Designing a Minibinder Against FlgB

The target was FlgB, a rod protein of the flagellar basal body, from Candidatus Melainabacteria. Its binding site was a largely helical surface, with nonpolar side chains in the middle and charged ones around the edges.

Target sequence: MDILNKRSMEIASLAMDGLAIRHKAISSNIANSESPDYRRVTVDFEGQLRRIIDTDNRHEQNMLENMDKEDATPYKAGKNDLNYRDFKPEIAMSEGASGVNNVNIETEMADLAKTGIMYDALATLQQKAFQGMKEVIERGGRG

Starting minibinder, 75 residues: SPVLVSIARKLKRMLEKYADPDNPSARRIIDFLDEIIDDNEDDDDDDDDDEEANIIQRLMRLIFAIPIVFADENQ

A model of the two together, with the target as the first chain:
């Protein structure tokens, strides 16, 4: 059961990348909330994270199903599979048609707060995980 | 760990403020965060690397679930 820790740290790194890009987009939306020609920017990455997690789960399920079988079925890649290396947050501009910019400042401020809290939590957890790994290596060296 | 409890409290407050209180997924996540807070409220574990690593892993998994909860609430 060692692979979840490594995958969790990689997925956390991808999530932090997406959250950082989103934080910048929300900051831009807030800064331009009264500009008449500004189009609200959105960043979409959670669907990709879900696909990556689901792909990892299917690989794990295939491995578990094959542990006790001599006639194992090889893993078949699905069309919805996504490798973590193909992760790329999608940036889109809103198609708002109101003739005025489509930024709702109260919603953007809430989204900024959510994004910041989640980024900070992941960053802190990743630092704690790295510190724990360094401590284990140091103990193993003491022999 | 006071740091891990602090993270759990921040995430709980965020969900209580922004998530639909009737969302069963949000409620399950809040219950899990409460469990972490209640079990680790004291600074009771500076040297238990296995328990701390388990809590870190569970919190990371939970953070990945939070955006999905908010996306599902956008009815």
């Amino acid at each position: 059961m060692d692979i979840l820790n490594k995958r969790s740290m990689e997925i956390a790194s991808l999530a932090m990348d997406g959250l950082a890009i989103r934080h910048k987009a929300i900051s831009s939306n807030i800064a331009n909330s009264e500009s008449p020609d500004y189009r609200r920017v959105t960043v979409d990455f959670e669907g990709q994270l879900r696909r990556i997690i689901d792909t990892d789960n299917r690989h794990e399920q295939n491995m578990l199903e094959n542990m006790d079988k001599e006639d194992a079925t090889p893993y078949k890649a699905g069309k919805n599979d996504l490798n973590y290396r193909d992760f790329k947050p999608e940036i889109a501009m809103s198609e708002g048609a109101s003739g005025v910019n489509n930024v709702n400042i109260e919603t953007e401020m809430a989204d900024l707060a959510k994004t910041g809290i989640m980024y900070d939590a992941l960053a802190t957890l990743q630092q704690k995980a790295f510190q724990g790994m360094k401590e284990v290596i140091e103990r193993g060296g003491r022999g | 760990s006071p740091v891990l409890v602090s993270i759990a409290r921040k995430l709980k407050r965020m969900l209580e403020k922004y998530a639909d209180p009737d969302n069963p997924s949000a409620r399950r996540i809040i219950d899990f965060l409460d469990e972490i807070i209640d079990d680790n409220e004291d600074d009771d574990d500076d040297d238990d690397d296995d328990e701390e690593a388990n809590i870190i892993q569970r919190l990371m998994r939970l953070i990945f679930a939070i955006p999905i909860v908010f996306a599902d609430e956008n009815q």

The binder's third helix laid Leu59, Met60, Ile63 and Phe64 across a target patch that included Ala12, Leu122 and Leu125, while its first helix added contacts alongside. All structures and outcomes here came from prediction, not from laboratory measurement. Each variant was built on and compared with the incumbent, the best design so far, and every mutation was in the binder.

The first variant was Ile7Val/Ile56Thr/Ile68Phe. Ile7 had touched target Thr124 and Leu125, Ile56 had touched Leu125 and Lys128, and Ile68 had rested on Arg50. Against the starting design, the prediction was better, and this variant became the incumbent. Val7 and binder Leu11 picked up target Ala121, Thr56 kept only Leu125, and Phe68 added Glu46. The aromatic ring may have covered more surface, but no mutation could be credited alone.

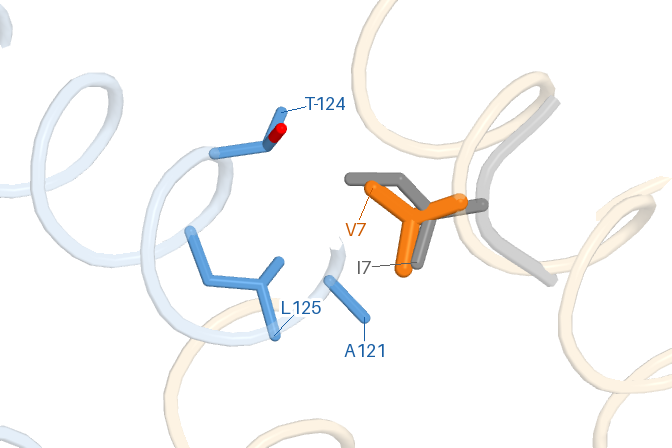
Ile7Val beside target Ala121, Thr124 and Leu125, with the old side chain gray, the new one orange and target residues blue. Each close-up shows one of several predicted models, with close polar atoms joined by dashes; a bond that most other predictions lack is treated as absent in the text.

In Asp49Val/Ala53Leu/Arg61Asn, Asp49 had formed a salt bridge with target Arg139, Ala53 had lacked a regular partner, and Arg61 had grazed target Asn57. The combination was predicted to favor binding and was kept. Val49 settled on target Gly132, Glu135 and Val136, Leu53 covered Ala129 and Gly132, and Asn61 brushed Ser8. Glycine and alanine leave hollows on a helix, which the new nonpolar side chains plausibly filled.

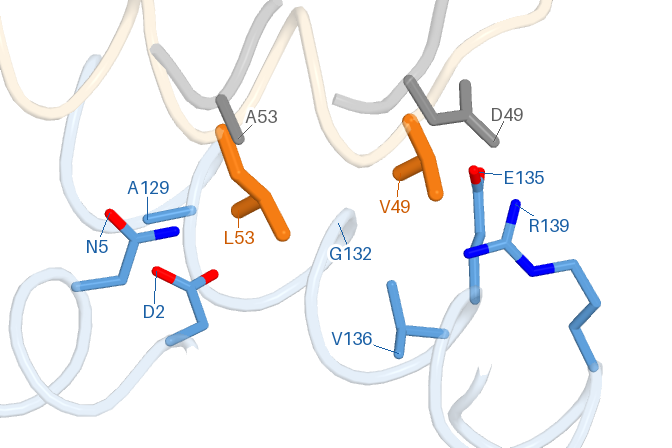
Ala53Leu and Asp49Val near target Ala129, Gly132, Glu135, Val136 and Arg139.

Gln57Trp replaced a glutamine lying against target Leu4. With it in place, the binder was expected to bind about the same, so the incumbent stayed. Tryptophan hydrogen-bonded to target Asn5 and touched Ser8, Met9, Ala129 and Met133. A wider footprint did not by itself make a better design.

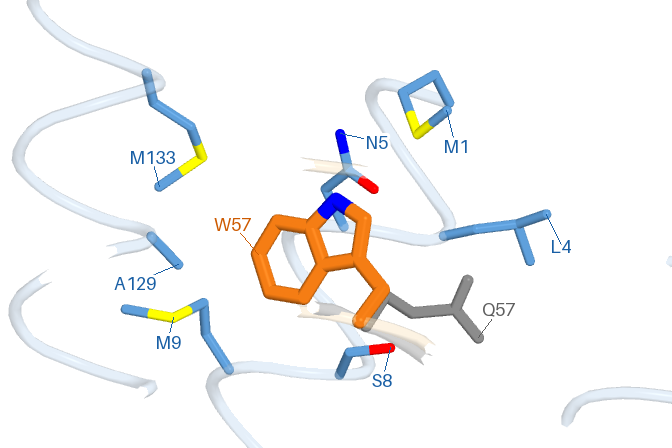
Gln57Trp among target Leu4, Asn5, Ser8, Met9, Ala129 and Met133.

Gln57Asp exchanged the same glutamine, next to target Leu4, for an acid. Predicted affinity rose, and the mutation was carried forward. Asp57 lay against target Asn5 and hydrogen-bonded to Ser8. A short, charged hydrogen-bond acceptor may have suited this polar spot better than glutamine or tryptophan.

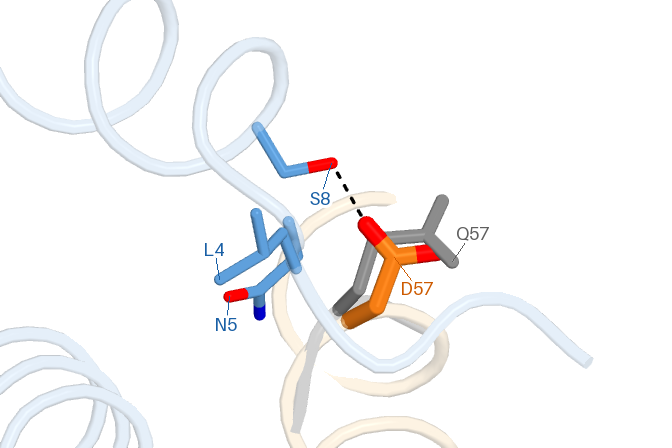
Gln57Asp with target Leu4, Asn5 and Ser8.

Asp50Glu lengthened an acid that had rested on target Ile3. Variant and incumbent were computed to be equivalent, and Asp50 stayed. Glu50 found no lasting partner, suggesting that the Ile3 contact was worth little.

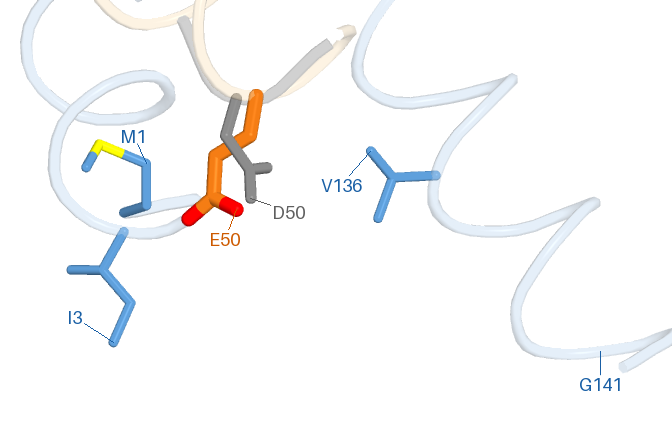
Asp50Glu near target Met1, Ile3 and Val136.

Asp50Gln removed the charge from that same neighbor of target Ile3. It was neutral for predicted binding and was not adopted. Gln50 touched target Met1 instead, so the charge seemed dispensable in this setting.

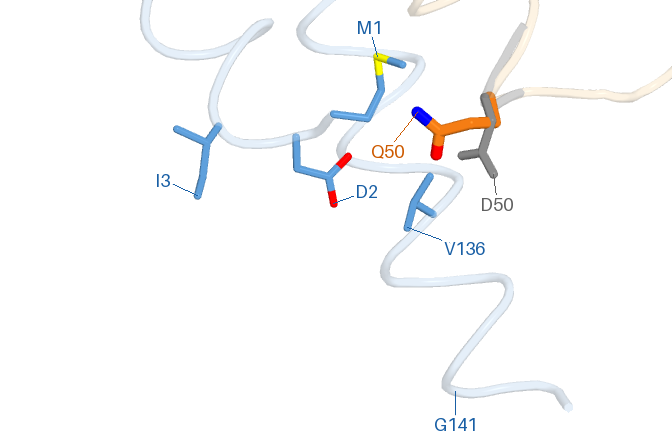
Asp50Gln near target Met1, Asp2 and Ile3.

Val49Glu/Leu59Ile/Ile63Val altered three nonpolar residues. Val49 had covered target Gly132, Glu135 and Val136, Leu59 had met Leu125, and Ile63 had met Ala121 and Leu122. This binder was expected to bind far worse and was discarded. It could not be placed reliably on the target, so no contacts explained the loss. Repulsion between Glu49 and target Glu135 was one possibility, and looser central packing another.

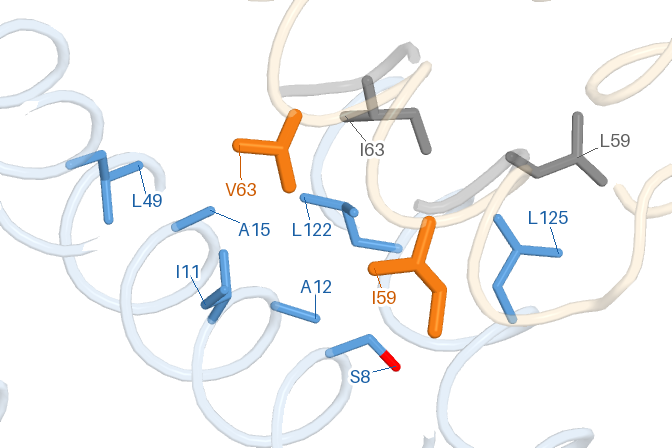
Ile63Val and Leu59Ile with target Ile11, Ala12, Leu122 and Leu125.

In Tyr18Phe/Asp57Gln/Phe70Tyr, Tyr18 had lain on target Ala110, Ala113 and Lys114, Asp57 had engaged Asn5 and Ser8, and Phe70 had touched Lys114. Modelled affinity fell, and the incumbent stood. Both rings kept their partners, while Gln57 traded target Asn5 for Leu4 but still hydrogen-bonded to Ser8. Losing the aspartate was the likeliest cause, given the earlier single mutation, although the ring changes could have contributed.

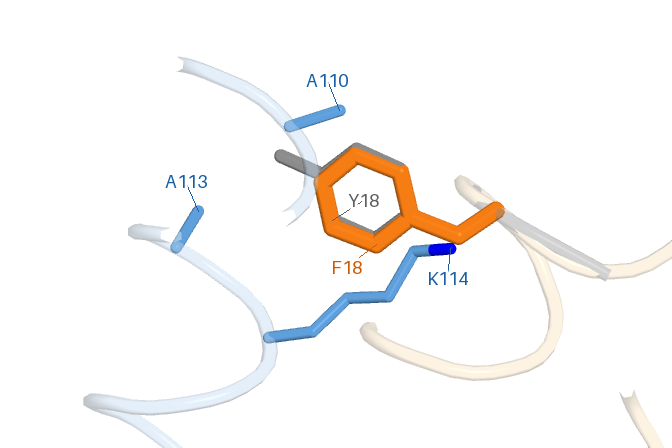
Tyr18Phe beside target Ala110, Ala113 and Lys114.

Asp50Ser shortened the side chain next to target Ile3. The prediction matched the incumbent's, and nothing was carried forward. Ser50 made no persistent contact, though binder Leu53 gained target Met133. With glutamate, glutamine and serine all tolerated, position 50 appeared to contribute little.

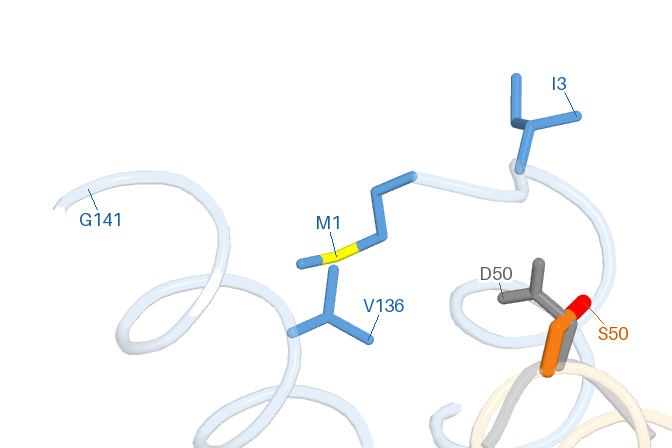
Asp50Ser near target Met1, Ile3 and Val136.

Met14Leu/Asp43Glu/Asp48Pro changed a methionine lying on target Lys114, Ile117 and Met118, plus two loop residues without stable target contacts. The set was predicted to be neutral and was left aside. Leu14 lost only Met118, and both loop positions remained free. Leucine probably preserved enough of the nonpolar packing.

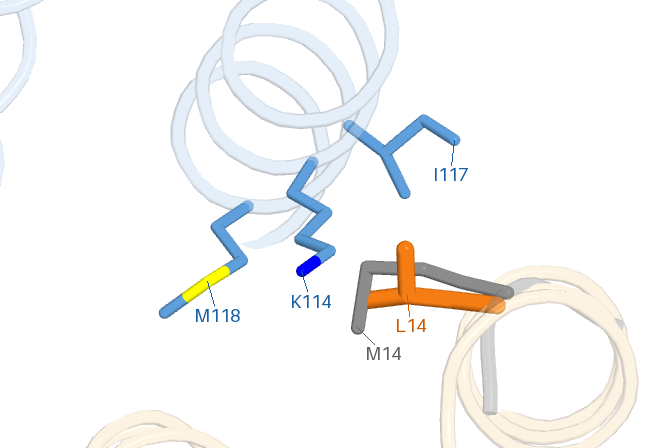
Met14Leu against target Lys114, Ile117 and Met118.

In Val49Ala/Glu52Asp/Phe70Asn, Val49 had covered the patch around target Val136, Glu52 had paired with Lys128, and Phe70 had leaned on Lys114. With these mutations, the binder was expected to bind much worse and was rejected. Asp52 kept the salt bridge, but Ala49 only skimmed target Glu135 and Arg139, and Asn70 lost steady contact. The loss of nonpolar packing at one or both ends of the helix was a likely cause.

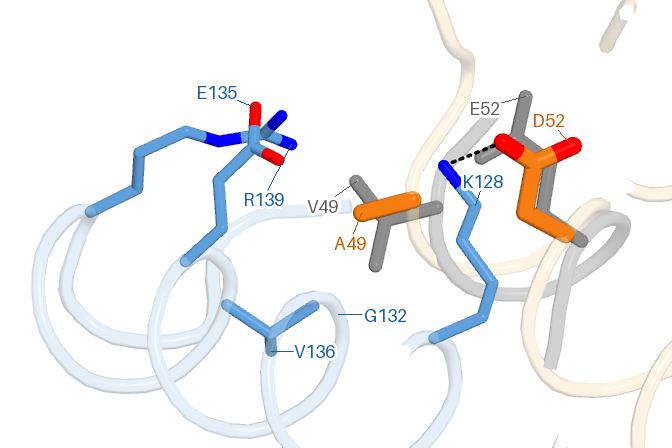
Val49Ala and Glu52Asp with target Lys128, Gly132, Glu135, Val136 and Arg139.

Phe70Trp enlarged the ring on target Lys114. Predicted affinity stayed level, and Phe70 remained. Trp70 touched the same lysine, while binder Asp50 gained a salt bridge to target Arg139. Either ring presumably gave the lysine's hydrocarbon stem enough cover.

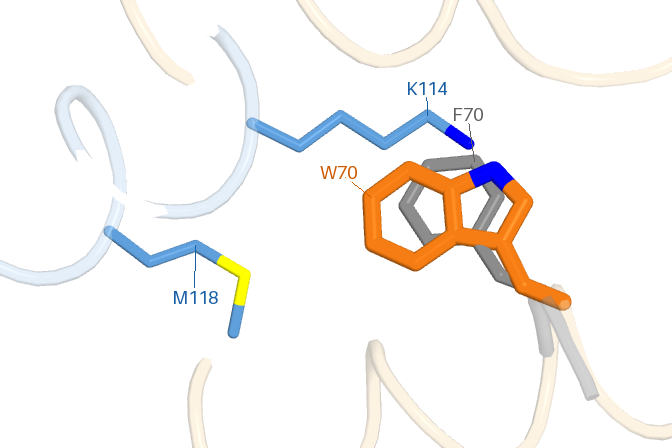
Phe70Trp beside target Lys114 and Met118.

In Leu59Ala/Phe64Leu/Phe70Tyr, Leu59 had contacted target Leu125, Phe64 had sat among Ile11, Ala12 and Ile53, and Phe70 had met Lys114. The prediction was far worse than for the incumbent, which was retained. Ala59 scarcely reached Leu125, Leu64 touched Ile11 and Leu122 but lost Ala12 and Ile53, and Tyr70 stayed on Lys114. Smaller side chains probably left the center underpacked, and new contacts from the first helix, including a salt bridge from binder Lys10 to target Asp120, did not compensate.

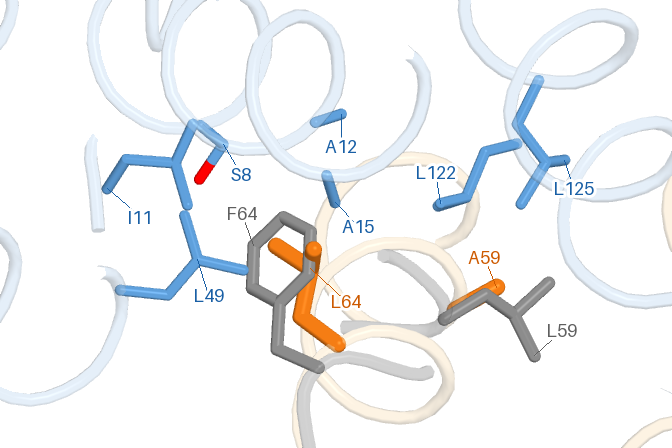
Phe64Leu and Leu59Ala among target Ile11, Ala12, Leu122 and Leu125.

In Ser1Asn/Leu4Ile/Val7Glu, Ser1 had brushed target Lys128, Leu4 had grazed Leu125 and Lys128, and Val7 had nestled against Ala121, Thr124 and Leu125. Computed affinity fell sharply, and the variant was dropped. The binder shifted, none of the new residues held a contact, and binder Val49 and Met60 lost target Glu135 and Ala12, respectively. The cost of burying Glu7's charge on a nonpolar surface was a plausible cause, though it was not tested alone.

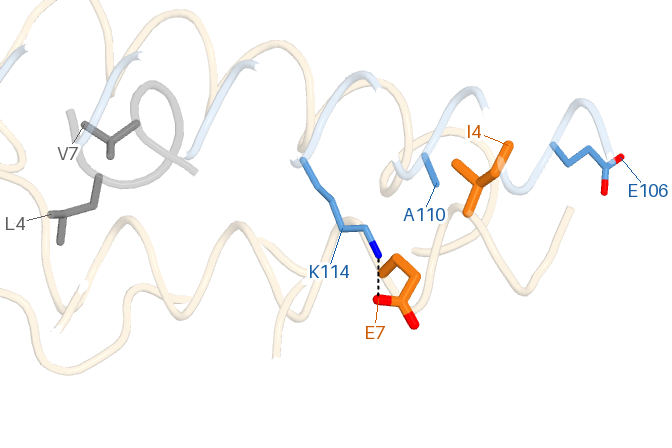
Val7Glu and Leu4Ile, with the old binder laid onto the new pose, and target Glu106, Ala110 and Lys114.

Pro67Ile replaced a third-helix proline that had touched target Glu46 and Met118. It was favorable for predicted binding and entered the incumbent. Ile67 kept both partners. Elsewhere, binder Lys10 gained target Ile117, Met60 gained Met9, and Asp50 paired with Arg139, while Val7 lost Ala121. Proline cannot donate a backbone hydrogen bond, so isoleucine may have steadied the helix while offering more nonpolar surface.

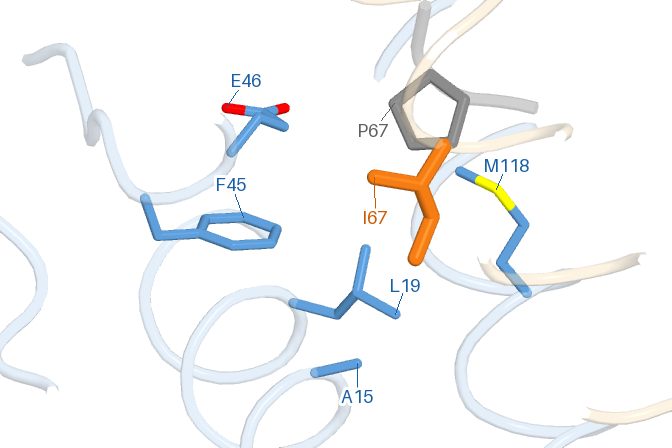
Pro67Ile near target Ala15, Leu19, Phe45, Glu46 and Met118.

Phe68Leu replaced a ring that by then spanned target Glu46, Leu49, Arg50 and Ile53. The binder was expected to bind about as well, so Phe68 stayed. Leu68 retained Glu46 and Arg50, while binder Ile67 reached target Phe45 and Leu49, perhaps making up for its smaller neighbor.

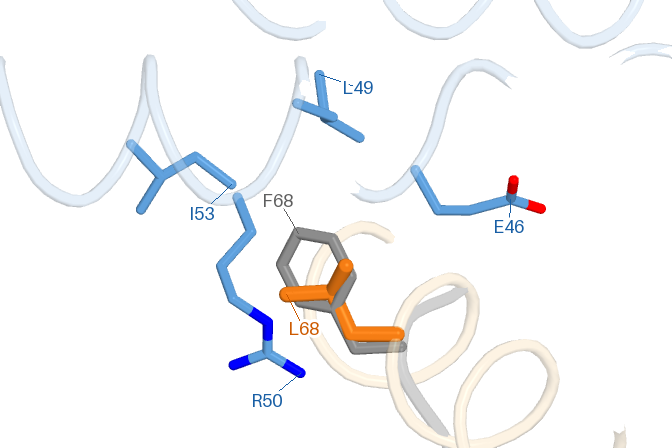
Phe68Leu with target Glu46, Leu49, Arg50 and Ile53.

The best design overall carried Ile7Val/Asp49Val/Ala53Leu/Ile56Thr/Gln57Asp/Arg61Asn/Pro67Ile/Ile68Phe. It was predicted to bind far better than the starting design, with a confidently modelled interface.

Final sequence: SPVLVSVARKLKRMLEKYADPDNPSARRIIDFLDEIIDDNEDDDDDDDVDEELNITDRLMNLIFAIIFVFADENQ

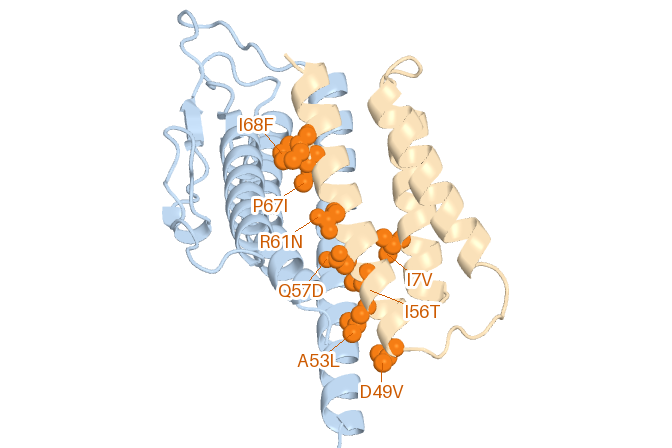
The whole final complex, with the target pale blue, the binder pale orange and side chains that differ from the start as orange spheres.

The predictions favored a long, well-filled nonpolar face on the binder's third helix. At its center, Leu59, Met60, Ile63 and Phe64 covered target Ile11, Ala12, Ala121, Leu122 and Leu125. At one end, Val49 and Leu53 fitted around target Gly132. At the other, the preference was for isoleucine over proline at binder position 67, phenylalanine or leucine at 68, and phenylalanine or tryptophan at 70. The first helix supported this face through Val7, Tyr18, and methionine or leucine at 14. Among polar positions, aspartate was preferred at 57, beside target Asn5 and Ser8, and Glu52 paired with target Lys128, whereas binder position 50 was permissive.

The predictions disfavored variants that put an acid at binder position 7 or 49, or that trimmed the side chains at 49, 59, 63, 64 or 70. Those mutations came in groups, so their individual costs remained uncertain. Extra bulk from tryptophan at 57 or 70 brought no predicted gain.